Substitutions in a nanobody designed against dihydrofolate reductase

The target was a bacterial dihydrofolate reductase: MAQIILIAAMAENRVIGRDNKLIWHIPSDLRHFKQLTLGQIVVMGRRTFESIGRPLPKRTNVVITRSPHFQPEGVHVFHSLFEALEAFRKSDRIYIAGGADIYRQALPIADLMELTIVHRMYAGDAYFPEWNPSEWETVQTTHTTDTDGTQLVSLSFVTLRRVKKDEKYSYRG

The starting nanobody, numbered sequentially along its chain, was: QLQLVESGGGLVQAGGSMRLSCAASRNIINDVIGWHRQAPGKQRELVAKIGPAWTLYADSVKGRFTISRDNTKNTVYLQMNSLKVEDTAVYYCAALVTRTTDPYWGQGTQVTVSS

A model of the two together, with the target as the first chain:
Amino acid sequence: MAQIILIAAMAENRVIGRDNKLIWHIPSDLRHFKQLTLGQIVVMGRRTFESIGRPLPKRTNVVITRSPHFQPEGVHVFHSLFEALEAFRKSDRIYIAGGADIYRQALPIADLMELTIVHRMYAGDAYFPEWNPSEWETVQTTHTTDTDGTQLVSLSFVTLRRVKKDEKYSYRG
Amino acid sequence: QLQLVESGGGLVQAGGSMRLSCAASRNIINDVIGWHRQAPGKQRELVAKIGPAWTLYADSVKGRFTISRDNTKNTVYLQMNSLKVEDTAVYYCAALVTRTTDPYWGQGTQVTVSS
């Protein structure tokens, strides 16, 4: 079974976008996304794909849409997240790259989350879903500083792993 | 409507320790909770923040202060060790509720560090 990984960048108020676009441009986050997803399967909703503007180079691009007429070159198109996951179930990893609706659908079945926390608050209209922190453990955190345009901004790259339900009998350290 | 109540402040000698508590009126498991402080004549400044899966500290308190939360008690703590006179301030708990940009503030608790 493929490992299902949510990959997202969000503000502290969990904003991920506004008007179907990212609301920041932070080079180290873009590099982090590329480093994790290069050579991998990346699943996204149609609106997220359109905001990127073209297929991500050197990745298997998968787009979820209910539109029967959406068939861009270089993209695998499915009408549901479930169909996409079934088609790639034998792969090692499947990255879920948004938007908000796709994150919401994938969160209950995800094994990992690769989160970038942008340590600012932004106004927006799309949000990463709330999750239950007791179901997840942090396995790695990296802090860095970069810029969004001319503004300094702090970032945290956080890897979360889903906690097994039977681990209630295990000592955790 | 979220309400925050700080407690644990008081007088402490330099080099000492103190723990502040911020009790929330509801579940805060997905909120960002922070401690800010304001010394007389100074602007309010961030001390520490805690989110669902991360913490962030001001440089002036790294290694001395620890922020933590107990979600079963809807409470966030600030453990303050190796206290200095310059840590003297009113400490405010603040919450950033999801989907907002304006935090909710507590009433504040005085911390006084004497030499």

All structures and outcomes here came from computed predictions of the interface, and no affinity was measured.

The first mutant combined N30I and L56Q. In the starting design, which served as the reference, binder Asn30 in CDR1 lay against target Glu130 and hydrogen-bonded to the backbone of Trp131, while binder Leu56 in CDR2 touched target His119. The mutant ranked far worse. The model could not place it reliably, so there were no new contacts to read. Isoleucine cannot make the side-chain hydrogen bond and glutamine is more polar than leucine, so either substitution could have been responsible.

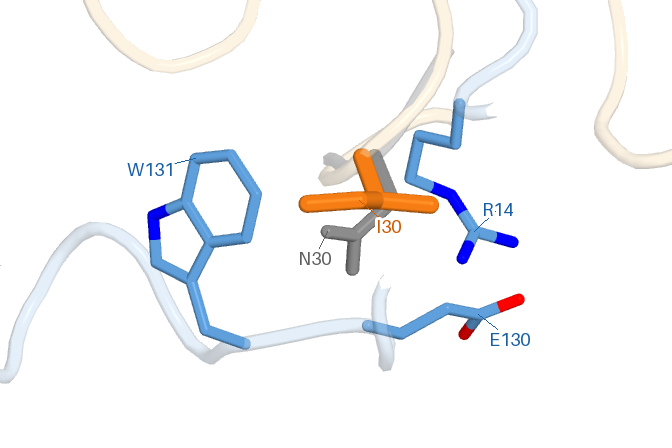
N30I near target Arg14, Glu130 and Trp131, with the old side chain in gray, the new one in orange and target residues in blue. In every panel, a dashed line is a polar contact in that particular model; the text follows the consensus of the predictions, so the two can differ.

The next mutant carried N30G, A53V and L96F. Besides Asn30, it altered Ala53 in CDR2, which touched target Leu160, and Leu96 in CDR3, which rested on target Glu12, Asn13 and Met121. It was expected to be a much weaker binder. Gly30 made no lasting contact, Val53 added target Trp131, and Phe96 kept only Met121. Binder Val32 also reached Met121, while Thr98 lost its packing against target Arg14. The lost contacts probably outweighed the gains, though no single substitution could be blamed.

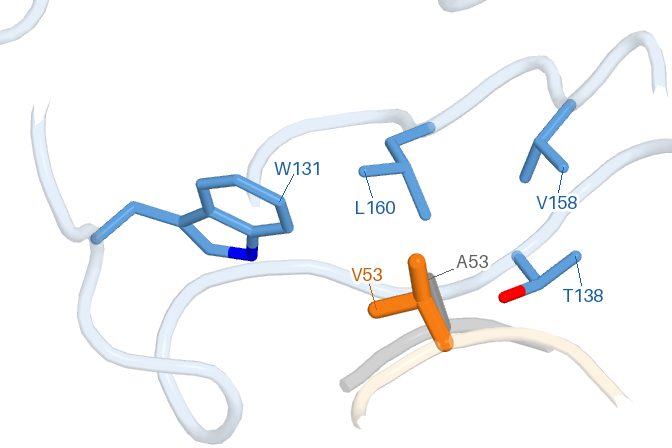
A53V with target Trp131, Thr138, Val158 and Leu160.

T98Q changed a CDR3 threonine that lay against target Arg14 and hydrogen-bonded to it. This mutant ranked about level with the reference and was not kept. Gln98 made both interactions, suggesting that a longer neutral polar side chain could do the same job.

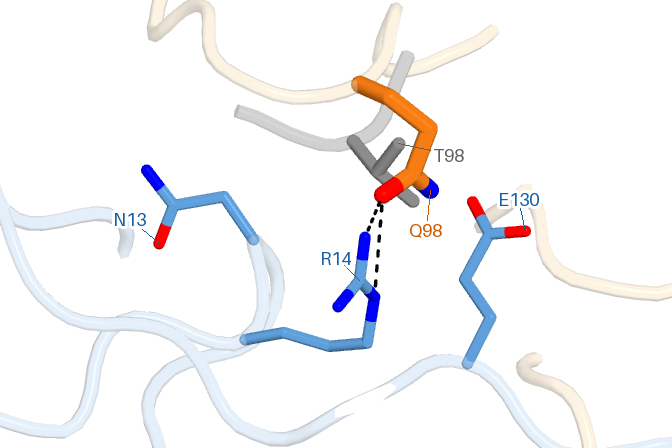
T98Q with target Asn13, Arg14 and Glu130.

V32K and K49N changed two binder residues that touched target Glu12: Val32 in CDR1, and Lys49 in CDR2, which also formed a salt bridge with it. By the model, binding became much less likely. Lys32 took over the salt bridge, but Asn49 had no stable contact and binder Leu96 lost touch with Glu12. Supplying the positive charge from another position apparently could not replace the original arrangement.

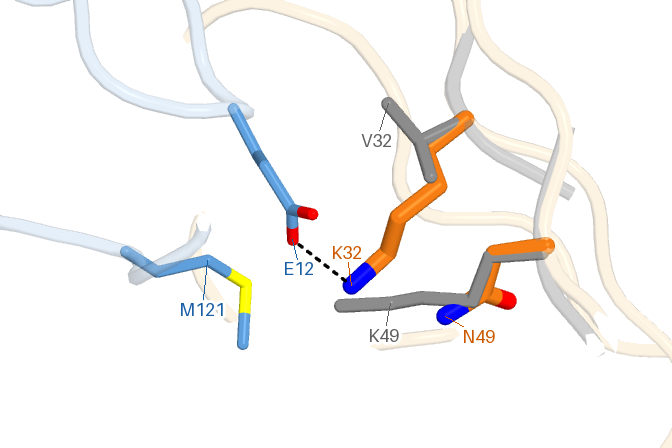
V32K and K49N with target Glu12 and Met121.

V97P replaced a CDR3 valine that had no consistent contact with the target. The mutant ranked better and became the reference. Pro97 only grazed target Asn13, but binder Arg99 gained a hydrogen bond from its backbone to that of Asn13. Proline restricts backbone rotation, so it may have held the loop in a shape suited to this bond.

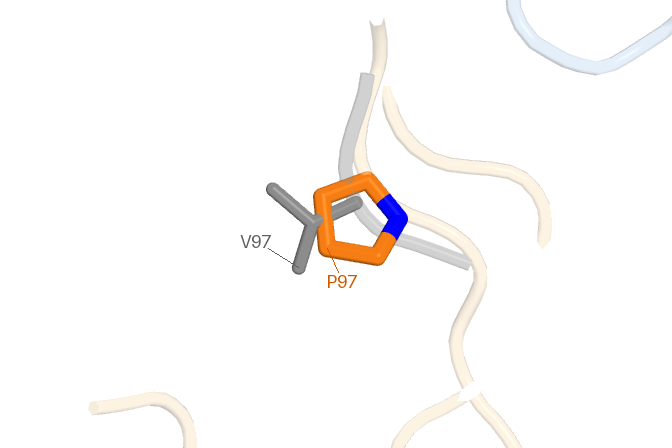
V97P, with no target residue close enough to be drawn.

With Pro97 carried forward, A53Y put an aromatic ring where a methyl group had touched target Leu160. The expected result was a far weaker binder. Tyr53 lay against target Trp131, Pro133, Trp136 and Leu160, and hydrogen-bonded to Trp131 and the backbone of Pro133. However, binder Pro52 lost its contact with Trp131. The ring probably displaced CDR2 from its seat, a cost that the extra contacts did not repay.

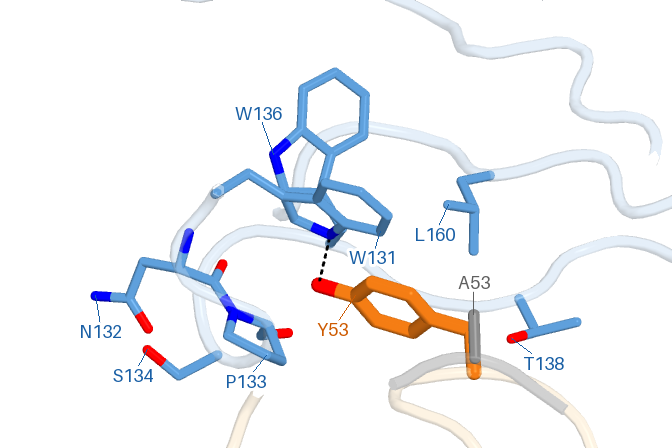
A53Y among target residues including Trp131, Pro133, Trp136 and Leu160.

A53V, this time alone, made a smaller addition to the same alanine beside target Leu160. It ranked worse than the reference. Val53 touched target Trp131, Val158 and Leu160, and binder Pro52 again came away from Trp131. Valine cost less than tyrosine had, which suggested a tight space where the penalty grew with bulk.

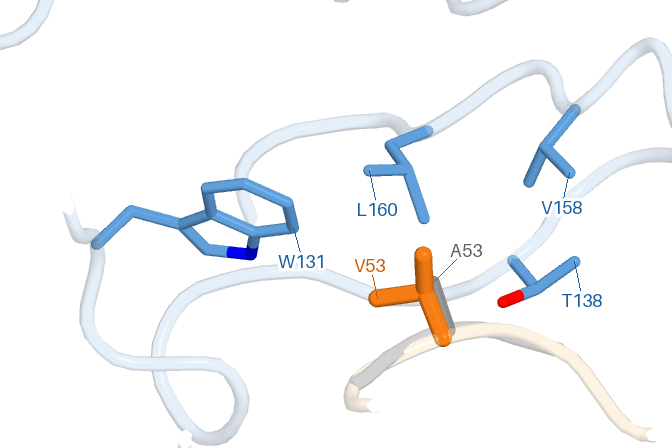
A53V beside target Trp131, Thr138, Val158 and Leu160.

I29M, P52W and T98E altered all three binding loops. Binder Ile29 had touched target Pro133, Pro52 had rested on target Trp131, and Thr98 had hydrogen-bonded to target Arg14. The model rated this mutant much less likely to bind. Met29 kept its contact, and Trp52 spread over target Met10, Arg14, Ile117 and Trp131. Glu98 formed a salt bridge with Arg14 but also came close to the negative charge of target Glu130. Crowding by tryptophan and repulsion between the glutamates were both plausible causes, and they could not be separated.

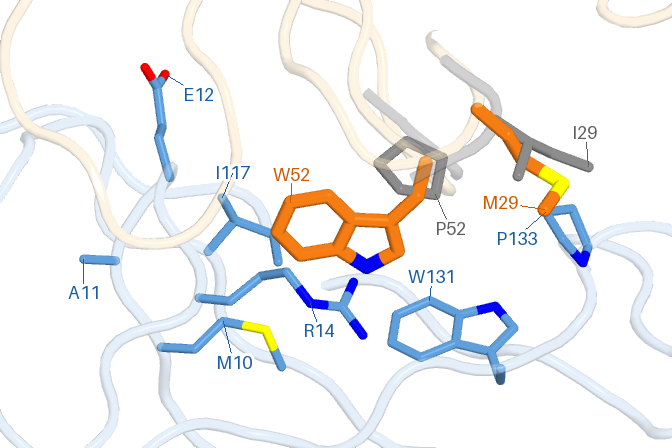
P52W and I29M with target residues including Met10, Arg14, Ile117, Trp131 and Pro133.

I29A and R99G trimmed two binder residues: Ile29 on target Pro133, and Arg99, which lay against target Tyr127 and shared a backbone hydrogen bond with Asn13. This mutant was expected to be a stronger binder, and both substitutions joined Pro97 in the reference. Ala29 still touched Pro133, and Gly99 kept the backbone bond. Binder Thr98 now reached Tyr127, and the backbone of binder Asn30 gained a hydrogen bond to target Arg14. Smaller residues may have let the loops settle more closely, though the credit belonged to the pair.

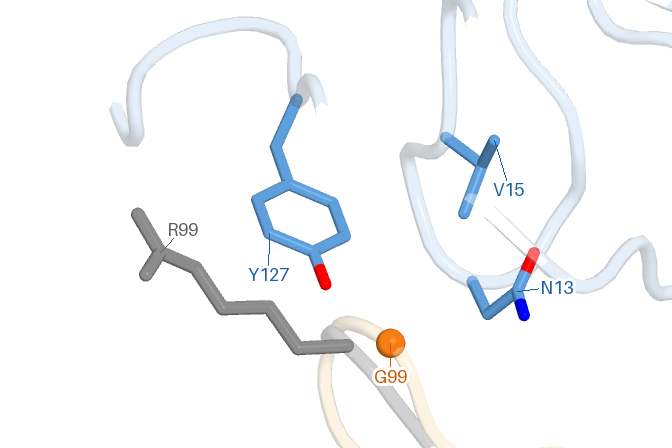
R99G with target Asn13, Val15 and Tyr127.

N30E put an acid in place of the binder amide that sat against target Glu130 and bonded to the Trp131 backbone. It ranked far below the reference. Glu30 lost that bond and the backbone bond to target Arg14, and it brought its negative charge next to Glu130. Binder Ala29 left target Pro133, while Thr101 gained contact with target Met121. A carboxylate cannot donate a hydrogen bond as an amide can, and this, together with repulsion, probably explained the drop.

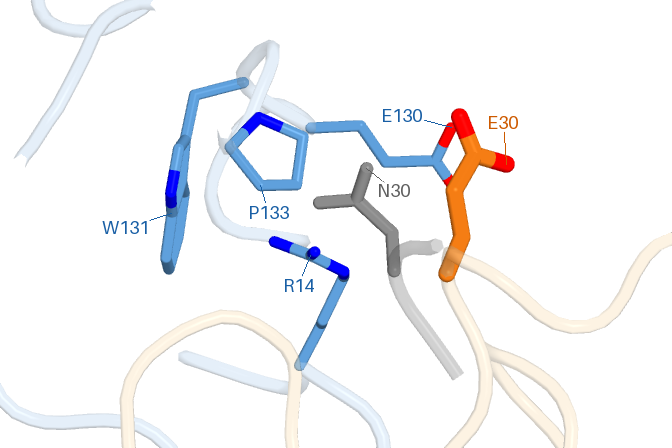
N30E with target Arg14, Glu130, Trp131 and Pro133.

V32Y enlarged the CDR1 valine that rested against target Glu12. A much weaker binder was predicted. Tyr32 still touched Glu12 and also reached target Met121, so the contacts did not explain the result. The position may have had little room, which would also fit the earlier mutant carrying lysine there.

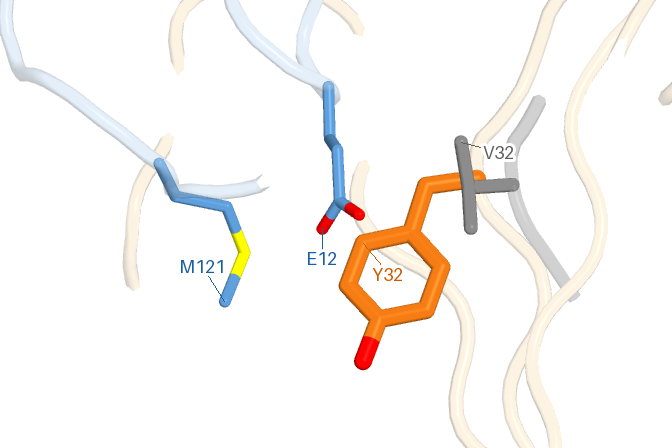
V32Y with target Glu12 and Met121.

N30V, K49R and A53K came together. In the reference, Asn30 bonded to target Trp131 and Arg14, Lys49 paired with target Glu12, and Ala53 touched target Leu160. The mutant was far less likely to bind, by the model, and had no dependable binding orientation. Losing the amide at 30 and adding bulk at 53 both echoed earlier setbacks. Whether arginine alone could stand in for Lys49 remained unknown.

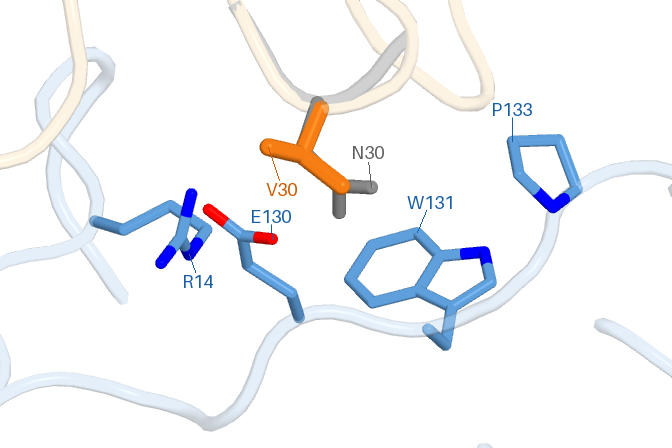
N30V, laid onto the earlier design's pose, with target Arg14, Glu130, Trp131 and Pro133.

Another mutant combined P52E, A53I and T101L. Binder Pro52 and Ala53 had rested on target Trp131 and Leu160 respectively, while Thr101 in CDR3 only brushed target Asn13, Met121, Tyr122 and Ala123. It ranked far worse, and its placement was too uncertain for contacts to be assigned. A charge and a branched side chain may have fitted poorly against the close, largely nonpolar surface facing CDR2. The effect of Leu101 was not isolated.

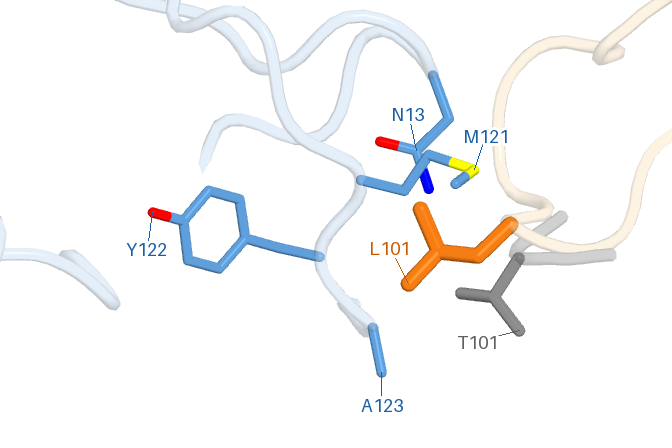
T101L, laid onto the earlier design's pose, with target Asn13, Met121, Tyr122 and Ala123.

I28T, A53G and T100S each shortened a side chain. Ile28 in CDR1 had no regular target contact, Ala53 touched target Leu160, and Thr100 in CDR3 bonded through its backbone to target Asn13. The model judged this mutant more likely to bind, and it became the reference. Thr28 stayed out of contact and Ser100 kept the bond. Gly53 exchanged the Leu160 contact for a backbone hydrogen bond to target Thr138, while binder Thr101 and Pro103 settled against target Ala123 and Met121 respectively. A closer approach allowed by glycine would fit the results with larger residues at 53, but the other two substitutions may have contributed.

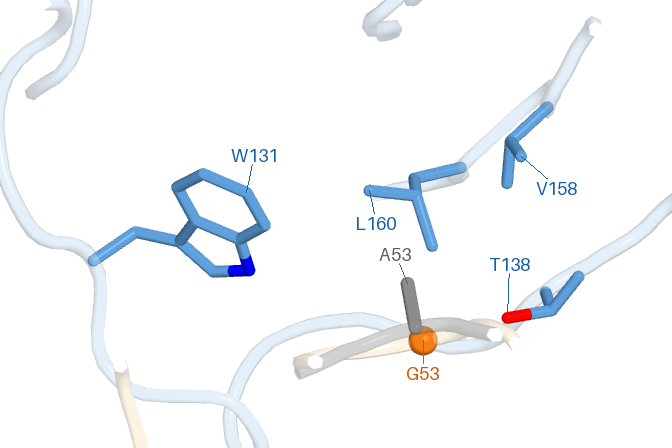
A53G with target Trp131, Thr138, Val158 and Leu160.

N30Q and G99R lengthened the binder amide beside target Glu130 and Trp131, and restored arginine where Gly99 bonded to the backbone of target Asn13. The ranking was essentially unchanged, so the reference stayed. Gln30 kept the Glu130 contact and the bond to Trp131, consistent with the amide being what mattered. Arg99 kept its backbone bond and regained target Tyr127, but lay near the like charge of target Arg14. Binder Ala29 and Thr98 lost contact with target Pro133 and Tyr127 respectively. Both substitutions may have been tolerated, or their effects may have cancelled.

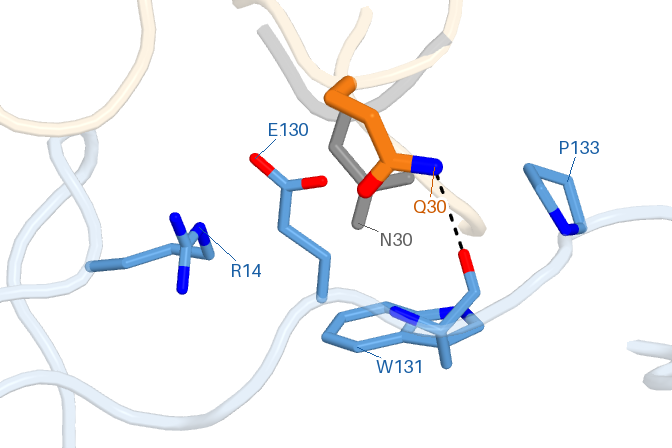
N30Q with target Arg14, Glu130, Trp131 and Pro133.

The best design carried I28T, I29A, A53G, V97P, R99G and T100S. It ranked far better than the starting nanobody, and its interface was predicted with confidence. Its sequence was: QLQLVESGGGLVQAGGSMRLSCAASRNTANDVIGWHRQAPGKQRELVAKIGPGWTLYADSVKGRFTISRDNTKNTVYLQMNSLKVEDTAVYYCAALPTGSTDPYWGQGTQVTVSS

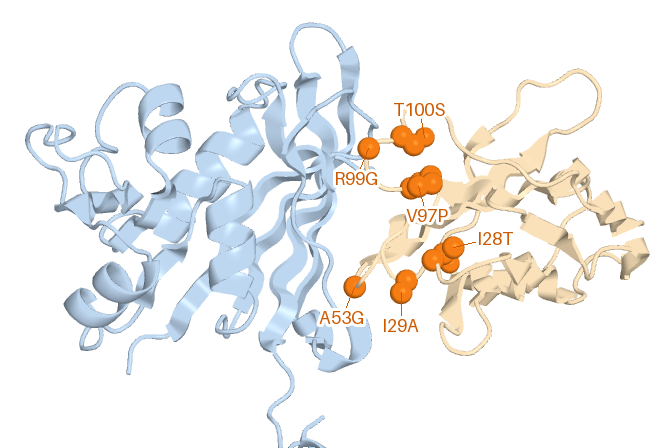
The whole final complex, with the target in pale blue, the binder in pale orange and the side chains that differ from the start as orange spheres.

Overall, the predictions favored compact loops that kept a few specific polar interactions. In CDR1, they favored an amide at binder position 30 to bond to the backbone of target Trp131, and valine at 32 beside target Glu12, while alanine at 29 was enough to touch target Pro133. In CDR2, the favored designs kept Lys49 paired with Glu12 and Pro52 on Trp131, with glycine or alanine at 53. Binder Trp54 and Leu56 provided packing around target His119, although the first was never varied and the second never alone. In CDR3, the predictions favored proline at 97 and backbone bonds from 99 and 100 to target Asn13. Leu96 stayed against target Glu12, Asn13 and Met121, and either threonine or glutamine at 98 could bond to target Arg14.

The predictions disfavored larger side chains at binder positions 32 and 53, and an acid at 30 next to target Glu130. On the less direct evidence of combined substitutions, they also argued against replacing Pro52, moving the positive charge away from 49, or putting an acid at 98. Extra contacts from bulky residues repeatedly failed to improve predicted binding, whereas the gains came with smaller or more rigid residues and new backbone hydrogen bonds.